A binder for this site has to cover greasy side chains while accommodating the charged ones right beside them. The target, a NIF system FeS cluster assembly NifU N-terminal domain-containing protein from Mycoplasmatota, presents helices and loops where aromatic and aliphatic groups mix with lysine and arginine. Burying the first kind is usually favorable, while taking water away from the second is costly unless a polar partner steps in.

Target sequence: MSYSFQEKREIIMHNYLNPSFKSAVTNKKIESFSNSCGDYLEAEYSIENGVIKNLHFNGNGCAYFMSSSNLLCKYLNDKSINESLYFIDLFEKDIKNQLLSDDDKKMLGELLVFDNVNQHANRLDCIQMLSKPLKENLKNEQ

Starting minibinder, 77 residues: FSERERARARRQLADFRRRMKEFLRRQDEEAERGVSANELFDQMNDFMKREEPIIDRAAEILGLDMDFQQFVRRYGN

Folding the sequences together gives this model.
Amino acid sequence: MSYSFQEKREIIMHNYLNPSFKSAVTNKKIESFSNSCGDYLEAEYSIENGVIKNLHFNGNGCAYFMSSSNLLCKYLNDKSINESLYFIDLFEKDIKNQLLSDDDKKMLGELLVFDNVNQHANRLDCIQMLSKPLKENLKNEQ
Amino acid sequence: FSERERARARRQLADFRRRMKEFLRRQDEEAERGVSANELFDQMNDFMKREEPIIDRAAEILGLDMDFQQFVRRYGN
């Protein structure tokens, strides 16, 4: 089952207005700028026994940036590096309109709100501000 | 800031609540007519991007210790 427009709007607005994983970053493991939107992201995390811990972010930007970053933190904290890389690959497929199985859609959960946004490059940049550099960092952690 | 500037800032905050309610109502009508979710989200994002600096500036003028997100959270109900 997919979300209705109103459900997607509520999820995006809630994560934009109440970004519980937005907090001060003291060691910028990740720093990203959106050339298209002027958004700014910094993020940090630790790896403990192959598991992502305390992933959080800070910055300023649009609703796409804020909600996607907060949701990504919500879903990736306490996951293994391999689970996180798989999750991020599914997320990238979803926002680029690639076909996903029902089980993969269940795994993405609330991040399904960003499906079908592939037609506007600026929106893709805003939505991927955390996922892209995190994916690269996690590959180097393997 | 002057009293005139503060009065204008208060109007900006009050007008935002009205503009937001009308915006959301129009989005619901458009969704009912079958406008794509992607188009509606772009409209929402653009609305927020236009309003954020206006509200941030008004809050600054009024000495309120809140940003746009906090303001919308408190006054968007």

The structures and outcomes here all reflect a computational model's view of the interface, and none is a lab measurement.

At the start, binder helix 1 lies against target F5 and R9. Helix 2 shares those residues and extends to target I12, M13, Y64 and R123, while helix 3 meets target Y16 and L17. Each trial makes replacements in the baseline, meaning the best binder so far, and is compared with it.

## Trial 1: D46E

What happens when D46E lengthens an acidic side chain on helix 2?

Result: Predicted binding is essentially unchanged, and the baseline stays. Binder D46 forms a salt bridge with target R123, whereas glutamate finds no lasting partner despite carrying the same charge. This particular bridge appears dispensable.

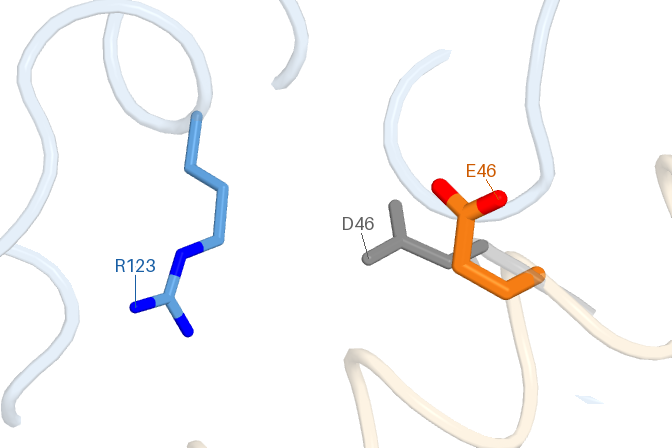
D46E beside target R123, with the old side chain in gray, the new one in orange and target residues in blue. These views use one predicted model apiece and draw its polar contacts as dashes; the text counts only contacts that most of the models share.

## Trial 2: M44F

How does an aromatic ring compare with flexible methionine in M44F, on helix 2?

Result: The replacement is predicted to be neutral and is not kept. Methionine rests against target R9, I12 and M13, and phenylalanine retains R9 and M13. Binder D42 also loses a hydrogen bond to target Y64, and binder D46 its bridge to target R123. Either hydrophobic side chain seems adequate here.

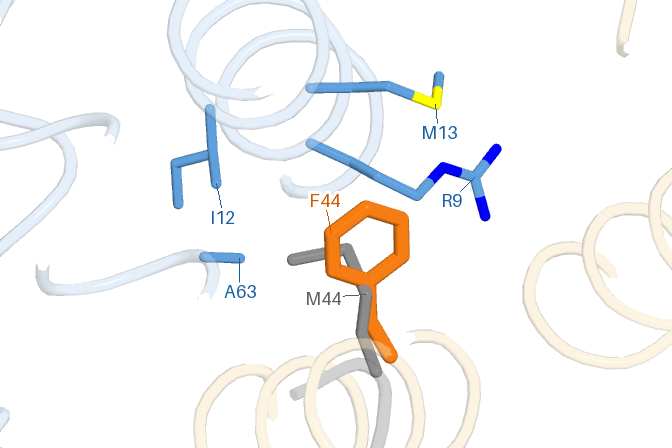
M44F with target R9, I12, M13 and A63.

## Trial 3: A37L

Does a larger hydrophobic group early in helix 2, through A37L, make a difference?

Result: The variant ranks about level with the baseline, so alanine remains. Alanine only grazes target F5, while leucine sits against both F5 and target N116. Binder N38 gains contact with target H120, but binder D42 gives up a hydrogen bond to target Y64. The gains may be too peripheral to matter, or offset by that loss.

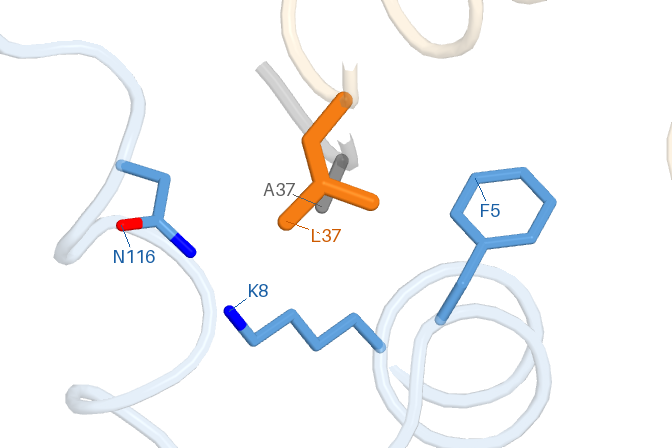
A37L with target F5, K8 and N116.

## Trial 4: F41P and F68R

What follows when two phenylalanines are replaced, by F41P on helix 2 and F68R on helix 3?

Result: Predicted binding is greatly reduced, and the pair is set aside. In the baseline, binder F41 nestles among target F5, K8, R9, I12 and Y64, and binder F68 leans on target Y16. The variant cannot be placed reliably on the target, so its contacts are unknown. Proline could distort helix 2, and arginine brings charge to an aromatic contact, but their effects cannot be separated.

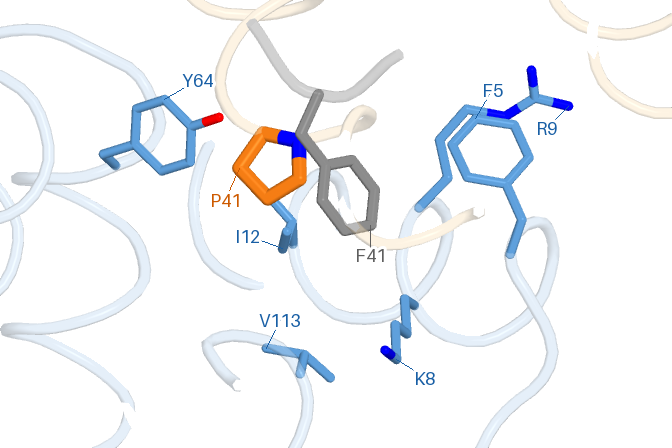
F41P, with the variant overlaid on the earlier design's pose, among target F5, K8, R9, I12, Y64 and V113.

## Trial 5: N45S

How does helix 2 respond to a shorter polar side chain, N45S?

Result: This is expected to neither help nor hurt, and the baseline holds. Asparagine contacts target C62 and Y64 and hydrogen bonds to the backbone of target A63, whereas serine only brushes C62 and Y64. A hydrogen bond from binder D42 to target Y64 also goes, as does the bridge from binder D46 to target R123. This polar network appears to have some slack.

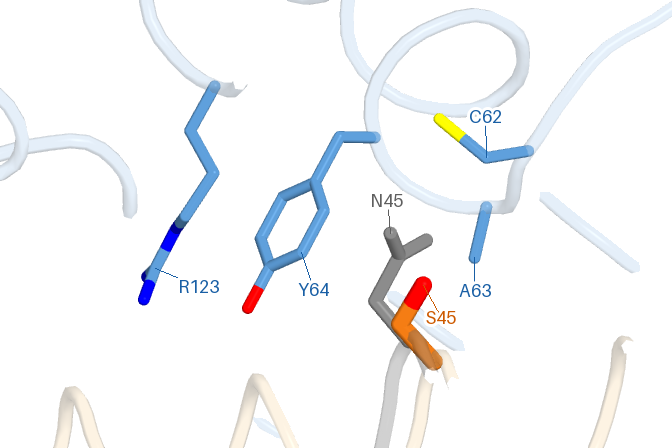
N45S with target C62, A63, Y64 and R123.

## Trial 6: F41L

What does F41L do by exchanging a ring on helix 2 for a branched aliphatic group?

Result: The variant ranks far higher and becomes the baseline. Leucine touches the same target residues as phenylalanine, F5, K8, R9, I12 and Y64, and the backbone hydrogen bond to Y64 persists. Elsewhere, binder A37 now settles against target F5, and binder R73 against target L17.

With the partners at position 41 unchanged, shape is the likely explanation. The smaller leucine may fit this hollow more comfortably and let the rest of the binder sit closer.

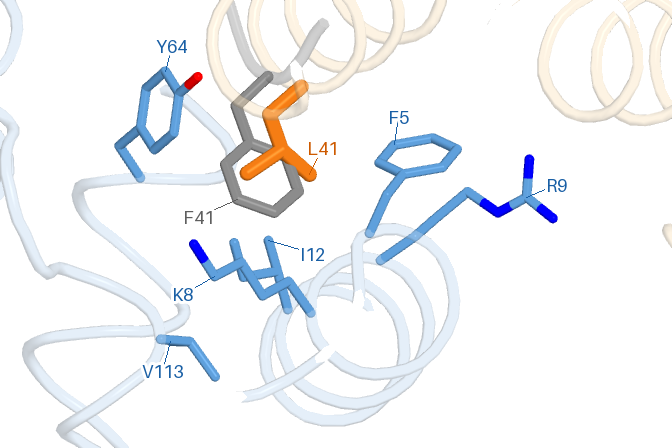
F41L among target F5, K8, R9, I12, Y64 and V113.

## Trial 7: L40W

One position earlier on helix 2, what is the effect of the large indole ring of L40W?

Result: The replacement is predicted to be strongly deleterious, so leucine stays. Binder L40 contacts target F5, and tryptophan extends that reach to target R9 and I12. However, binder A37 and L41 both lose target F5, and binder D28 loses a hydrogen bond to target Q6. The indole probably makes its own contacts by crowding out its neighbors.

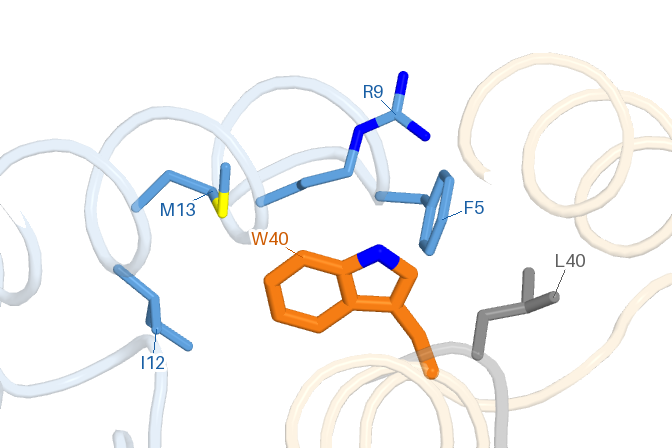
L40W with target F5, R9, I12 and M13.

## Trial 8: D28V and L40F

How does the design fare with D28V on helix 1 and L40F on helix 2?

Result: It ranks far lower, and neither replacement is kept. Binder D28 has a salt bridge to target R9 and a hydrogen bond to target Q6, which valine cannot supply. Phenylalanine at binder position 40 still meets target F5, but binder L41 loses target F5 and R9. Lost charge pairing, aromatic crowding or both could be responsible.

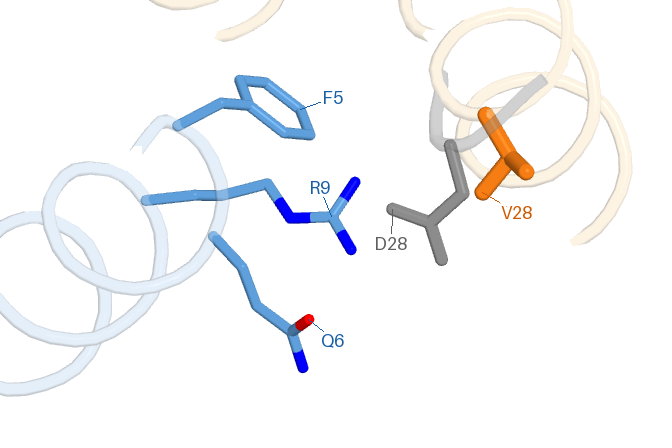
D28V with target F5, Q6 and R9.

## Trial 9: Q69F and V72F

What comes of adding two rings to helix 3 with Q69F and V72F?

Result: Predicted binding is about the same, leaving the baseline in place. Binder position 69 trades a hydrogen bond to the backbone of target Y16 for packing against that residue, and both positions still touch target L17. Binder M20 gains contact with target M13, while binder R73 stops packing against target L17. These exchanges may roughly cancel.

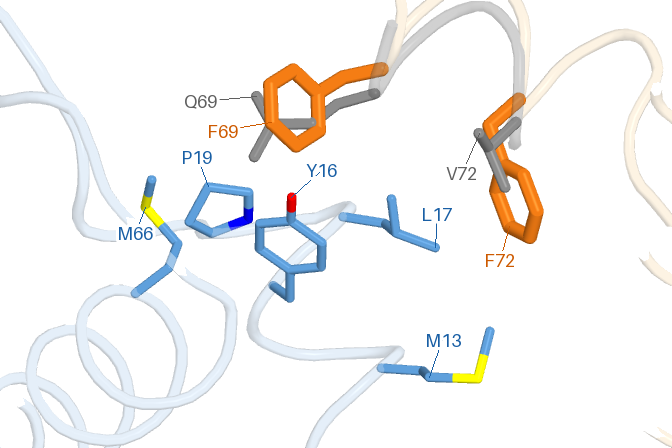
Q69F and V72F with target M13, Y16, L17, P19 and M66.

## Trial 10: N38D and R73A

What if the binder becomes more negative, through N38D on helix 2 and R73A on helix 3?

Result: The pair is predicted to be neutral and is not carried forward. Binder N38 hydrogen bonds to target R123 and the backbone of target N116, and binder R73 to target N18 and the backbone of target L17. Both new side chains make only glancing contact. Packing also drops between binder L41 and target Y64, and between binder Q69 and target L17. The contacts do not explain why these losses cost so little.

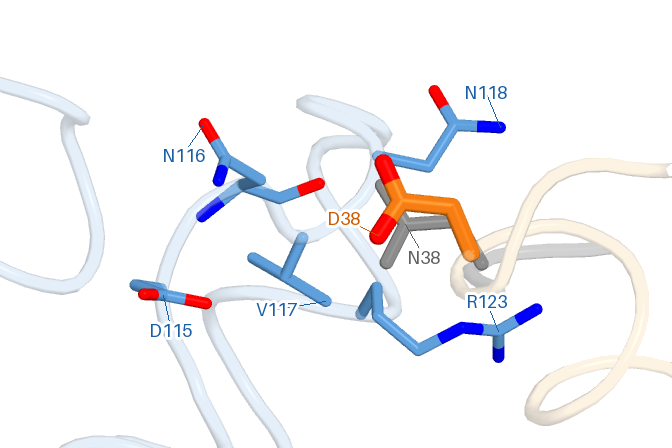
N38D with target D115, N116, V117, N118 and R123.

## Trial 11: M20F and R73Y

How do aromatic groups on separate helices perform, with M20F on helix 1 and R73Y on helix 3?

Result: Predicted binding is improved, and both replacements join the baseline. Binder M20 hardly reaches target M13, while phenylalanine packs against it, a pairing of ring and sulfur that is often favorable. Tyrosine at binder position 73 keeps arginine's packing with target L17 and N18 and its hydrogen bond to N18, though not the bond to the L17 backbone. Either ring might cover the target better, and this trial cannot divide the credit.

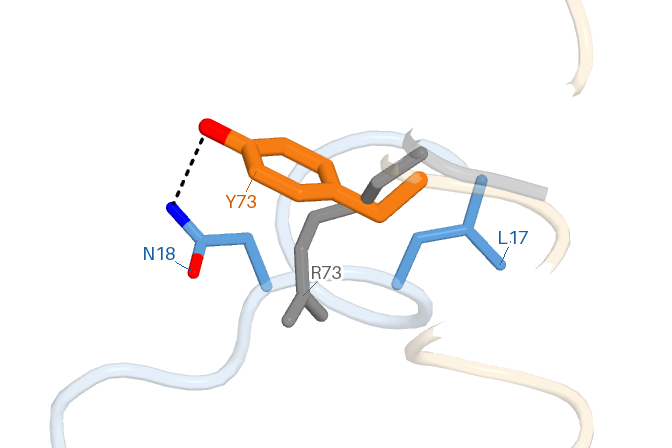
R73Y with target L17 and N18.

## Trial 12: R17L

Does it matter when R17L turns a charged residue on binder helix 1 into a hydrophobic one?

Result: The replacement is expected to help, and it enters the baseline. Neither side chain at binder position 17 makes a persistent contact with the target, so the contacts offer no explanation. Leucine might stabilize the binder's own helices, or removing a positive charge might ease the approach to a site bearing lysine and arginine.

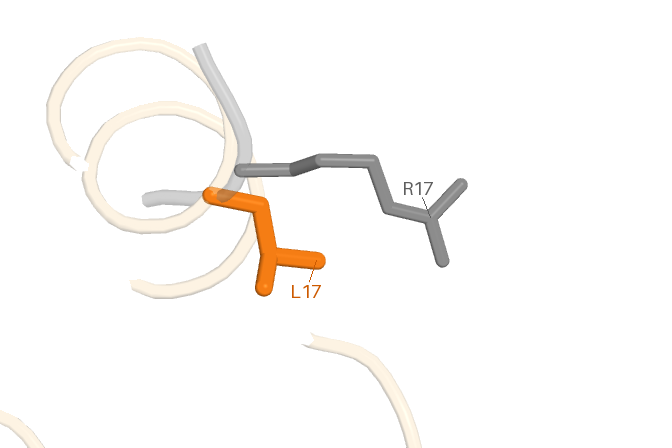
R17L on the binder, with no target residue near enough to be drawn.

## Trial 13: Q69N

What changes when Q69N shortens an amide side chain on helix 3?

Result: The variant ranks about the same, and glutamine is retained. Both amides hydrogen bond to the backbone of target Y16 and lie against target Y16 and L17. Preserving that chemistry seems sufficient, even though binder F68 slips out of contact with target Y16.

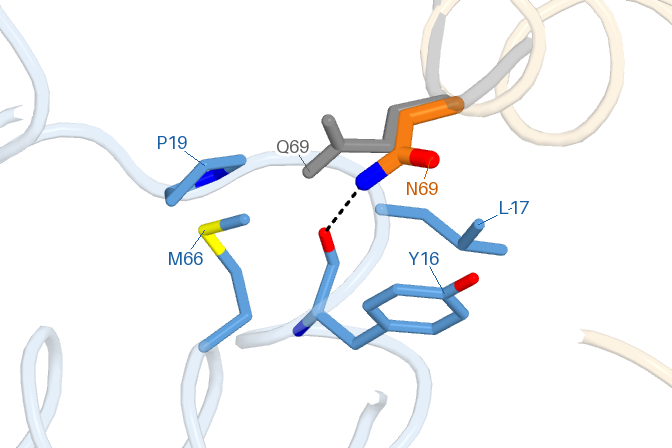
Q69N with target Y16, L17, P19 and M66.

## Trial 14: L40W and N45W

What do two tryptophans on helix 2, L40W and N45W, do together?

Result: They are expected to hurt substantially, and the baseline stands. Binder W40 spreads from target F5 to K8, R9 and I12. Binder W45 meets target Y16, G61 and C62, giving up asparagine's contact with target Y64 and its bond to the backbone of target A63. Binder Y73 gains target H14.

As with L40W alone, binder A37 and L41 lose target F5, and here L41 also loses target K8. Crowding at position 40 could account for the drop, so the effect of N45W remains open.

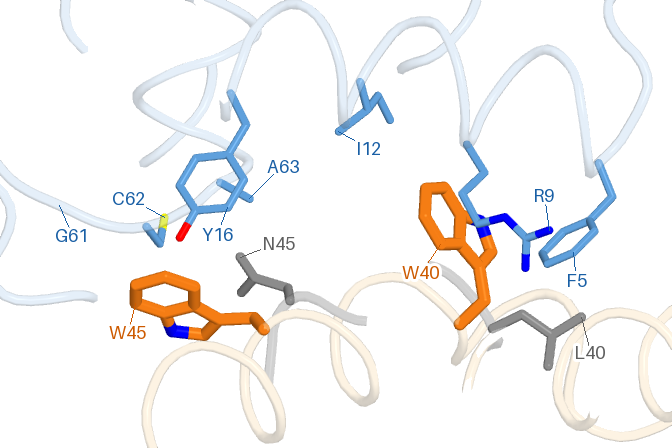
N45W and L40W with target F5, R9, I12, Y16, G61, C62 and A63.

## Trial 15: E52S and V72E

What happens when E52S removes an acid from helix 2 and V72E adds one to helix 3?

Result: Predicted binding is sharply reduced, and both are dropped. Binder position 52 only skims the target before and after. Binder V72 rests on target L17, but glutamate holds no stable contact, and binder F68 and Q69 let go of target Y16. A charge facing this hydrophobic patch is the more likely cause, although E52S may contribute.

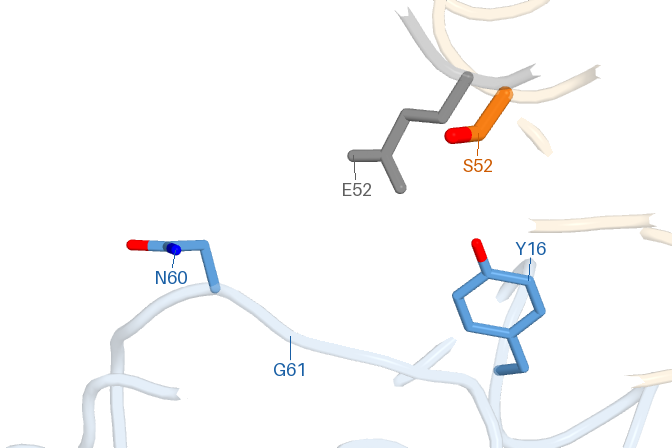
E52S with target Y16, N60 and G61.

## Trial 16: V72I

Does one extra carbon on helix 3, from V72I, affect the ranking?

Result: The variant ranks lower, so valine stays. Isoleucine touches target L17 just as valine does, but binder Y73 loses its hydrogen bond to target N18. The added bulk may nudge the helix. Size alone is an incomplete explanation, since phenylalanine is tolerated here in trial 9, albeit alongside Q69F and before binder Y73 is present.

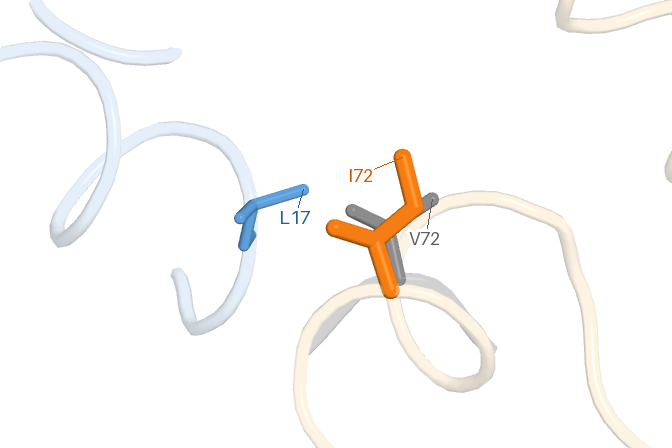
V72I with target L17.

## Trial 17: N45D and Y73R

How does the design respond to two new charges, N45D on helix 2 and Y73R on helix 3?

Result: The pair is predicted to be deleterious and is not adopted. Aspartate keeps the bond to the backbone of target A63 and the contact with target Y64, loses target C62 and gains a salt bridge to target R123. Binder K49 now also lies near that arginine, which may cause repulsion. Binder R73 still lies against target L17 and N18 but lacks tyrosine's hydrogen bond to N18. Either replacement could explain the decline.

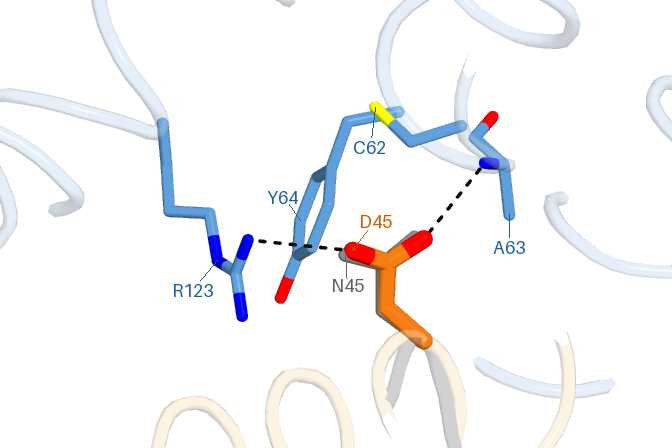
N45D with target C62, A63, Y64 and R123.

## What this target wants

The best design overall is the baseline from trial 12, carrying R17L, M20F, F41L and R73Y. It ranks far higher than the start, and its interface is predicted with confidence.

Final sequence: FSERERARARRQLADFLRRFKEFLRRQDEEAERGVSANELLDQMNDFMKREEPIIDRAAEILGLDMDFQQFVYRYGN

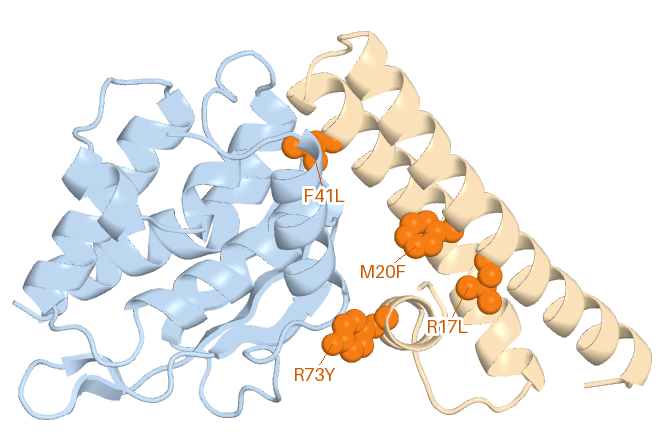
The whole final complex, with the target in pale blue, the binder in pale orange and side chains that differ from the start as orange spheres.

The predictions favor moderately sized hydrophobic groups around target F5, R9, I12 and Y64. Leucine at binder position 41 is the clearest preference, supported by leucine at 40, while 37 accepts alanine or leucine and 44 methionine or phenylalanine. Binder Q27 and D28 give target R9 polar partners, though neither is tested alone. The polar contacts of binder positions 38, 45 and 46 appear more forgiving.

Along target M13, Y16, L17 and N18, the favored binder pairs F20 with Y73, keeps F68 and V72, and has either amide at 69. Away from the interface, binder position 17 ranks higher as leucine than as arginine.

The predictions argue against tryptophan at binder position 40 and, beside Y73, isoleucine at 72. Paired trials also cast suspicion on proline at 41, phenylalanine at 40, losing the acid at 28 and placing charge at 68 or 72. Above all, they favor side chains that leave binder L41 seated against target F5 and helix 3 resting on target Y16 and L17.